# Substitutions in a minibinder against dTDP-4-dehydrorhamnose 3,5-epimerase

The target is dTDP-4-dehydrorhamnose 3,5-epimerase from Actinomycetes.

Target sequence: MTTPDGNAIQETPIDGLVVIRLKQGEDARGTVREFYRSSAWAVDGPASLVAGPWVQVNVTETRRGAVRGLHGEAMNKLVGVVSGEAMGVYLDARPGSRTHGAVVTCSLVKGVQVFVPQGVCNGFQAVADDTQYLYCFDQEWRPGMPGTAFSPLSPDLGITWPIPVDRGDPAQISAKDRDAPLWSSQQR

Starting binder sequence: DILDDLDSYDWLPIHYKHKGVRYTVYFRVDEDTGDDIVVTVTVDPDGNVYVVITVNGVEVERKRL

Computed backbone of the complex, before any changes:
């Protein structure tokens, strides 16, 4: 599906998880893209959720090979890279979802975004040096807010990280993320 | 053949895995026409491979590999 402003949208099997390829303008100097403009998403269907409102924007600088996640705070998110490249991973942890336990992975390159509905856990590995990863949140983040988290090293998720993760290396994975609960595919 | 070009960087692959079923959705926009082109490759638990191709949301090809 292409929006009137020329943004391309792809639904995933995980309900509400949507992948976006932004329209990019190009000339001899480089490219321009609108990371977000609310009126561009005043459309019908699942893409309408991209309209926000977004109330907090974070940027991380992440070294090649480092992993962040998997985090499912009580908020919707719009995520993508400003520069660099990442592999994005999305786990449907929503109780009662038809796709509970499903995993989506997608390369995040310049111009690619993902809308992550509340209850779907988000994570990524930076695959280029100094990847600038941007999150938009529709709730202000605060310590102790409701949500879920699962270790990105959970064997039952079947995630093949592009760069092998040494669980003993704090430059690749924080102790908090490494030691988060493991996902179990035996859950019913 | 469009299937021969799926590993080029012009395609955005989206991988999905749940309960023994795997999908890869290859997604791009044709720069000249503005067409949305989607190739969905499904592998069922028995290892059967199916392909569906859509252009602007309309199925144009379906086959089993």

Every structure and binding outcome here comes from computation rather than measurement.

## Round 1: V25I

Predicted binding strength for V25I seems higher than for the starting design, making this variant the incumbent, the best design so far. In the binder's second strand, both side chains rest against target Gln10. Isoleucine's extra carbon may fill that space better, although it gains no new partner.

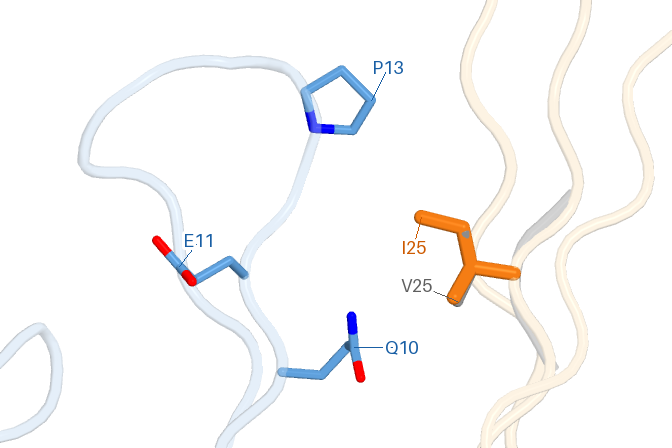
V25I beside target Gln10, Glu11 and Pro13, with the old side chain gray, the new one orange and target residues blue. These views use one predicted model apiece and draw its polar contacts as dashes; a bond that most other predictions lack is treated as absent in the text.

## Round 2: L12W+H15M

L12W+H15M registers as a large predicted regression from the incumbent. In the binder's first strand, Leu12 lies against target Cys106 and Val112, while His15 pairs backbone to backbone with target Thr105. The variant cannot be placed reliably. Tryptophan may be too bulky here, but its effect is inseparable from methionine's.

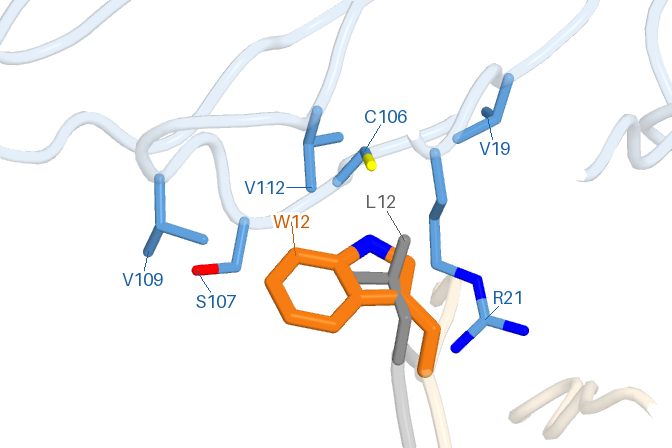
L12W among target Val19, Arg21, Cys106 and Val112.

## Round 3: D10H+F27N

Within the binder, D10H+F27N leaves predicted affinity about the same, and the incumbent stays. Loop position 10 loses its backbone hydrogen bond to target Arg21. In the second strand, Asn27 keeps phenylalanine's contact with target Gln10 but gives up Val19 and Arg21. New packing, including binder Leu12 against target Arg21, may compensate.

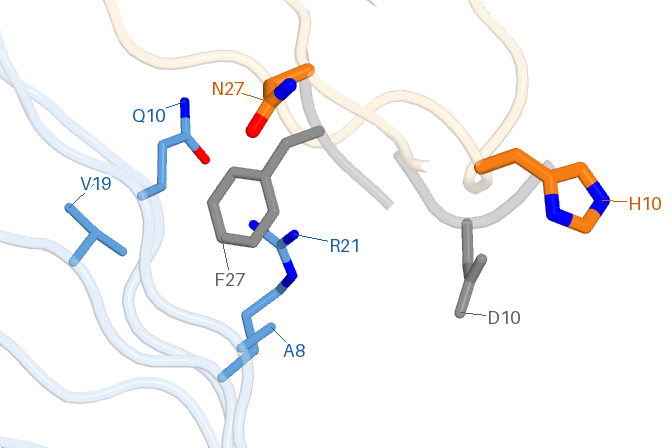
D10H+F27N with target Ala8, Gln10, Val19 and Arg21.

## Round 4: Y16F+D36G

Y16F+D36G is best read as a downgrade to predicted binding. Binder Phe16, in the first strand, retains tyrosine's packing against target Pro13, Ile14, Ala102 and Val104. In the third strand, Gly36 loses aspartate's hydrogen bonds to target Met1 and Thr2. That loss, with glycine's flexibility, is the likelier cause, though neither substitution is tested alone.

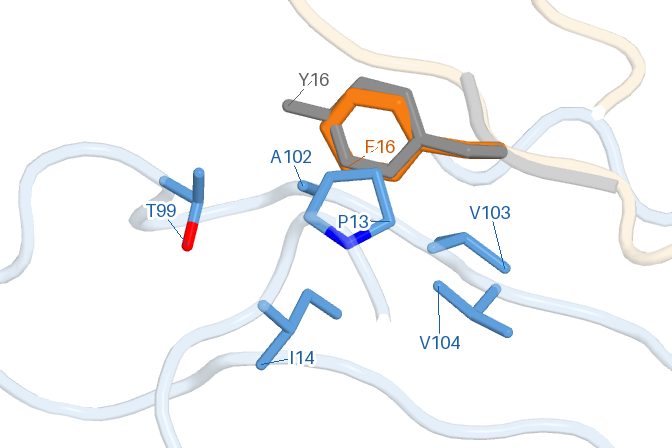
Y16F with target Pro13, Ile14, Ala102 and Val104.

## Round 5: P13L+Y16V

Between P13L+Y16V and the incumbent, the predicted advantage goes to the incumbent. Binder position 13, in the first strand, only grazes target Thr105 through Ser107 with either residue. Binder Val16 still meets target Pro13 and Val104 but no longer reaches Ile14 or Ala102. An aromatic ring may span this hydrophobic patch better, although removing the proline could also matter.

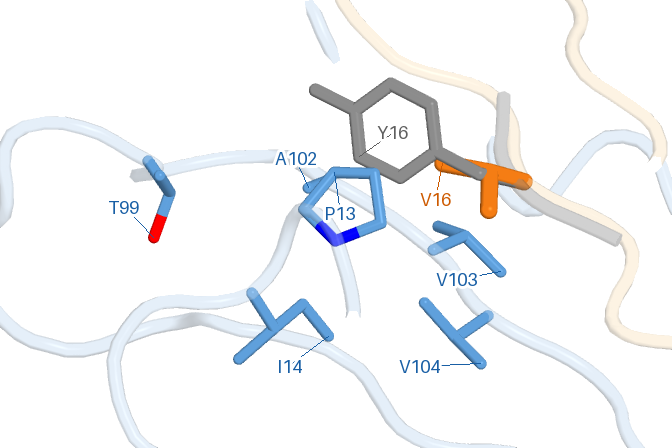
Y16V with target Pro13, Ile14, Ala102 and Val104.

## Round 6: H15S+K17W

For the binder carrying H15S+K17W, modelled association is disfavored relative to the incumbent. Binder His15 and Lys17 form backbone hydrogen bonds with target Thr105 and Val103, whereas Ser15 and Trp17 pair with target Ser107 and Thr105. The binder thus slips along the target strand, and its Leu12 leaves target Cys106 and Val112. This altered register plausibly explains the decline.

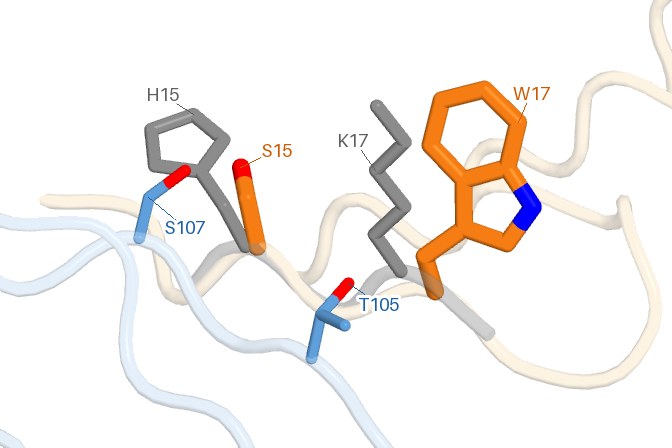
H15S+K17W beside target Thr105 and Ser107, with the old binder laid onto the new pose.

## Round 7: H18W

Predicted binding strength for H18W seems far lower than for the incumbent. In the first strand, binder His18 nestles against target Thr99 and Ala102 and hydrogen-bonds to the backbone of target His100. With tryptophan, no dependable binding arrangement emerges, suggesting that the larger ring cannot reproduce this fit.

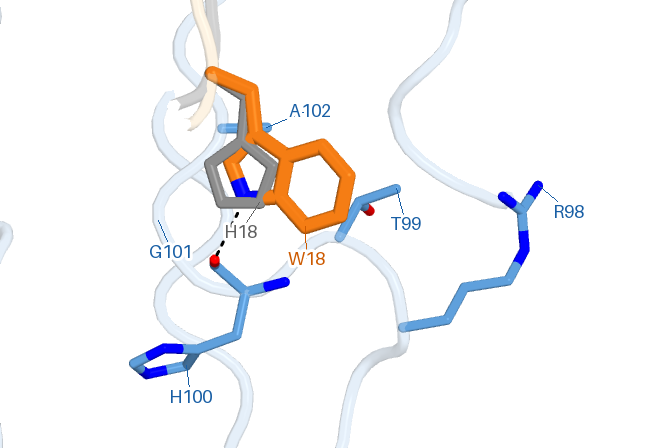
H18W beside target Thr99, His100 and Ala102.

## Round 8: L12I+F27N

L12I+F27N registers essentially no predicted change from the incumbent and is not retained. Binder position 12 trades target Cys106 and Val112 for Arg21, while binder Asn27 again keeps only target Gln10. Isoleucine may partly replace the packing that phenylalanine supplies against the arginine's long side chain.

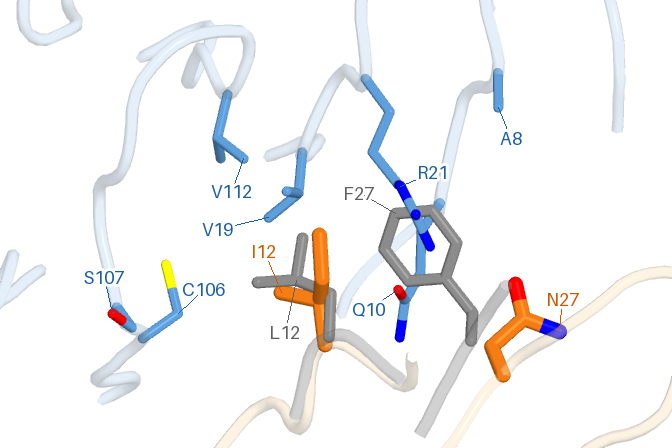
L12I+F27N with target Gln10, Val19, Arg21, Cys106 and Val112.

## Round 9: H18Q

Within the binder, H18Q sharply decreases predicted affinity. Histidine's contacts with target Thr99, His100 and Ala102 give way to an uncertain placement of the binder. Glutamine can hydrogen-bond but has no ring. Taken with the tryptophan result, this suggests that the site needs histidine's particular combination of compact shape and polarity.

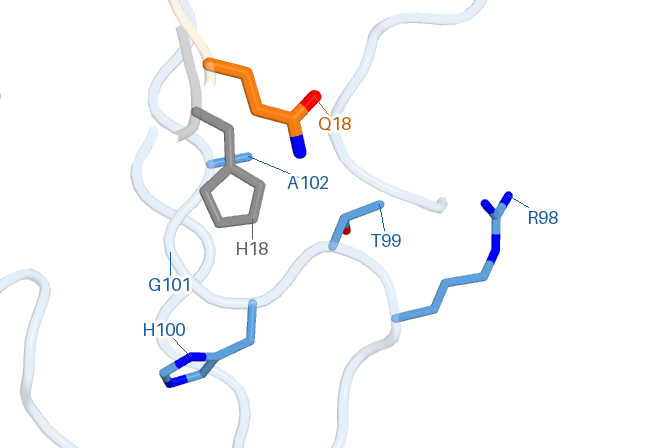
H18Q beside target Thr99, His100 and Ala102.

## Round 10: P13N+H15V

P13N+H15V amounts to a large downgrade in predicted binding. In the incumbent, binder Pro13 skims the target and His15 pairs with the backbone of target Thr105; the variant has no trustworthy bound structure. Valine generally suits strands, so losing proline's conformational restraint may contribute, but the contacts do not settle the cause.

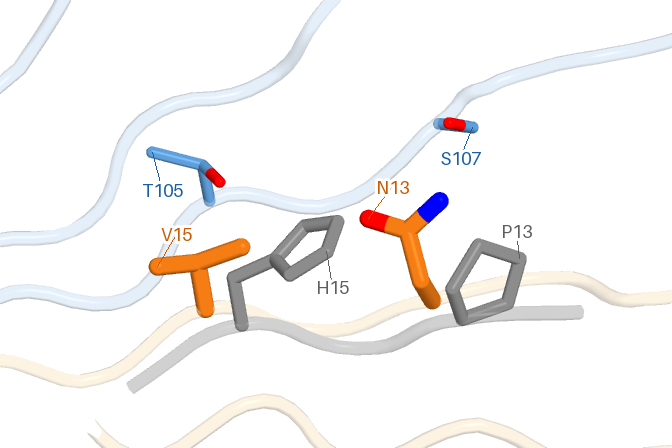
P13N+H15V near target Thr105 and Ser107.

## Round 11: H15Y+K17S

H15Y+K17S versus the incumbent is a predicted tie, so the incumbent remains. Both binder positions preserve their backbone bonds to target Thr105 and Val103, and Tyr15 also leans against the threonine. Because strand pairing uses main-chain atoms, it can survive some quite different side chains.

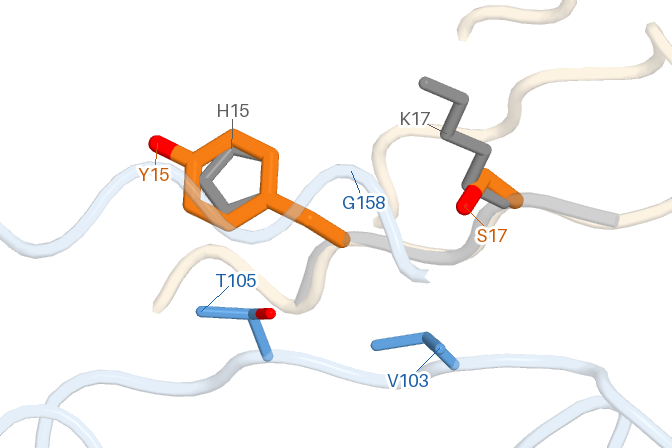
H15Y+K17S with target Val103, Thr105 and Gly158.

## Round 12: H18Q+V38H

With H18Q+V38H, computed association is strongly disfavored relative to the incumbent. Binder His18 normally meets the target around Thr99, and third-strand Val38 touches target Gln10, but this variant cannot be positioned with confidence. Since H18Q alone behaves similarly, little can be inferred about V38H.

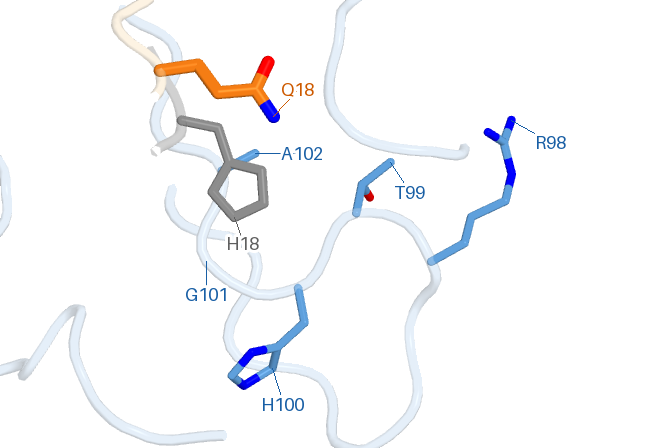
H18Q beside target Arg98 through Ala102.

## Round 13: Y9P+D36Y

Predicted binding strength for Y9P+D36Y seems far higher than for the incumbent, and both substitutions are carried forward. Binder Tyr9 has no stable target contact, whereas Pro9 makes a backbone hydrogen bond to target Arg21, perhaps by stiffening its own loop.

Binder Tyr36 keeps the packing against target Met1 but exchanges aspartate's hydrogen bonds for ones to target Gln10 and the backbone of Ile9. Its ring and distant hydroxyl seem suited to doing both jobs. Binder Ile14 and Ile25 also gain contact with target Thr12 and Pro13, respectively. Neither substitution can be credited alone.

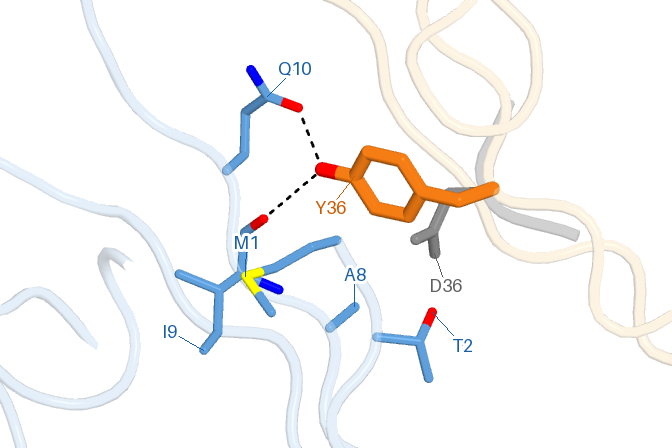
D36Y with target Met1, Thr2, Ala8, Ile9 and Gln10.

## Round 14: W11Q+F27E

W11Q+F27E marks a large predicted regression from the incumbent. Binder loop position 11 loses its faint contact with target Arg21. Binder Glu27 touches and hydrogen-bonds to target Gln10 but abandons Val19 and Arg21. Binder Pro9 also loses its hydrogen bond, and Leu12 its hydrophobic partners. Since asparagine is tolerated at position 27 in earlier pairs, the added charge or missing tryptophan may matter more than the loss of phenylalanine.

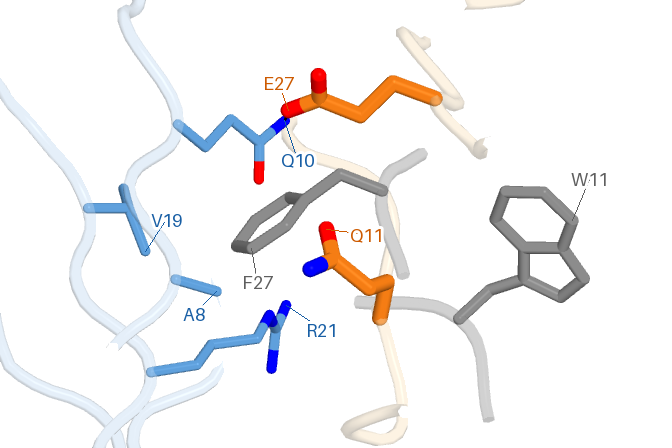
W11Q+F27E with target Ala8, Gln10, Val19 and Arg21.

## Round 15: H15Y+Y23K

Within the binder, H15Y+Y23K increases predicted affinity, giving a new incumbent. Tyr15 adds packing against target Thr105 to the existing backbone bond, while second-strand Lys23 only brushes target Pro13, where tyrosine had rested. The added packing may help, but H15Y only ties when paired with K17S, so the source of the gain is unresolved.

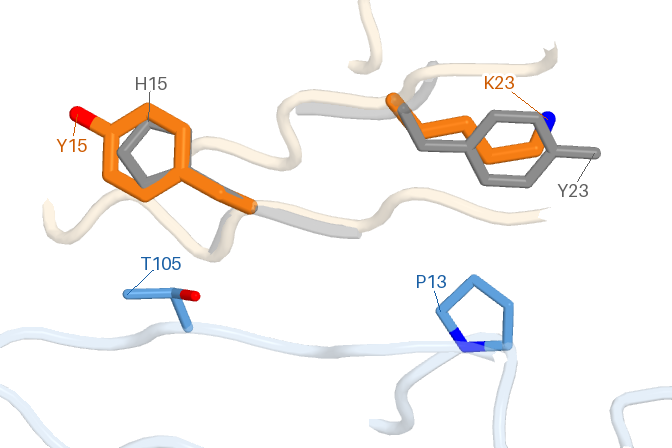
H15Y+Y23K with target Pro13 and Thr105.

## Round 16: P13M

P13M counts as a downgrade to predicted binding. Binder Pro13 scarcely meets target Cys106, and methionine makes only glancing contact nearby. The losses lie elsewhere: binder Pro9 and Phe27 disengage from target Arg21, and binder Tyr15 stops packing against target Thr105. Proline probably helps by shaping the strand, consistent with the declines in both earlier variants that replace it.

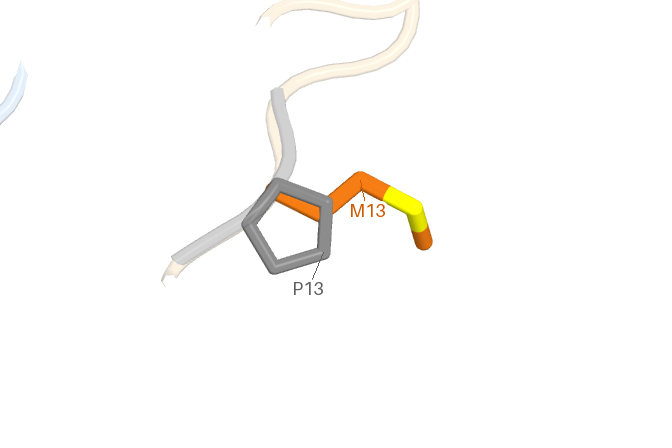
P13M, with no target residue close enough to be drawn.

## Round 17: Y15F

Y15F against the incumbent is a tie in predicted binding, and tyrosine stays. Binder Phe15 preserves both the backbone bond and the packing with target Thr105, suggesting that the hydroxyl contributes little.

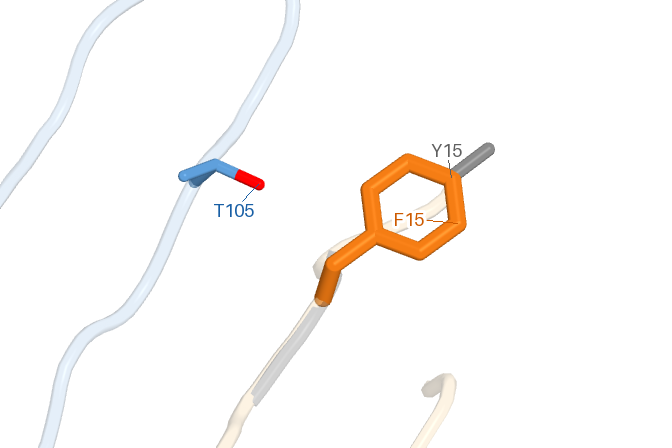
Y15F beside target Thr105.

## Round 18: F27S+Y36L

For the binder carrying F27S+Y36L, predicted association is less favorable than for the incumbent. Ser27 replaces packing across target Ala8, Gln10, Val19 and Arg21 with hydrogen bonds to Gln10 and Arg21. Binder Leu36 keeps target Met1 but loses tyrosine's contact with Ala8 and its bonds to Ile9 and Gln10. The new polar contacts apparently fail to repay the combined losses.

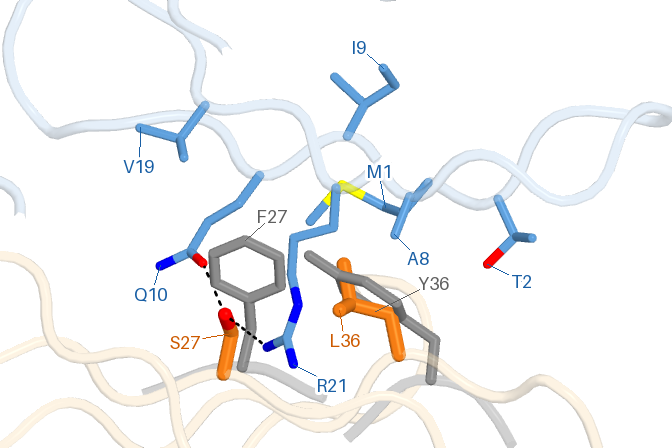
F27S+Y36L with target Met1, Ala8, Ile9, Gln10, Val19 and Arg21.

## The design carrying Y9P+H15Y+Y23K+V25I+D36Y

The best design overall is the incumbent from round 15, which is predicted to bind far better than the start.

Final binder sequence: DILDDLDSPDWLPIYYKHKGVRKTIYFRVDEDTGDYIVVTVTVDPDGNVYVVITVNGVEVERKRL

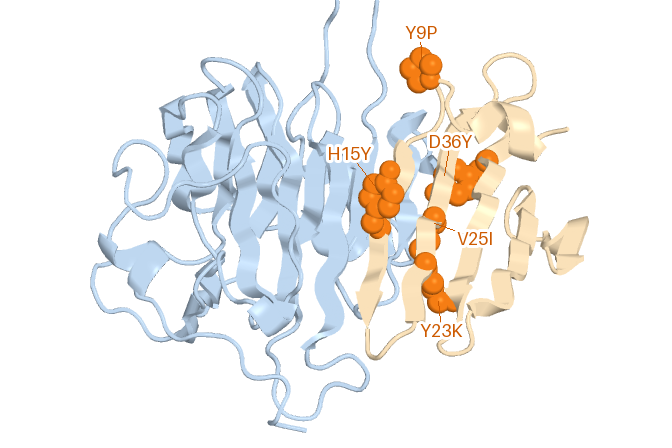
The whole final complex, with the target pale blue, the binder pale orange and the side chains that differ from the start as orange spheres.

The predictions favor a binder strand whose positions 15 and 17 pair in register with target Thr105 and Val103. Tyrosine and phenylalanine serve about equally at position 15. The clearest side-chain preferences in the binder are His18, against target Thr99, His100 and Ala102, and Pro13, probably for its shape. Hydrophobic binder residues at 12 and 14 cover target Val112 and Val19, and an aromatic ring at 16 appears to suit target Pro13, Ala102 and Val104.

Around target Gln10, the predictions favor isoleucine over valine at binder position 25, and Tyr36 in combination with Pro9, whose backbone reaches target Arg21. Binder Phe27 packs broadly here, although asparagine is tolerated in the pairs tested. The predictions argue against replacing binder His18 or Pro13. Less certainly, because the evidence comes from paired substitutions, they disfavor tryptophan at 12 or 17, valine at 16, glutamate or serine at 27, and glycine or leucine at 36.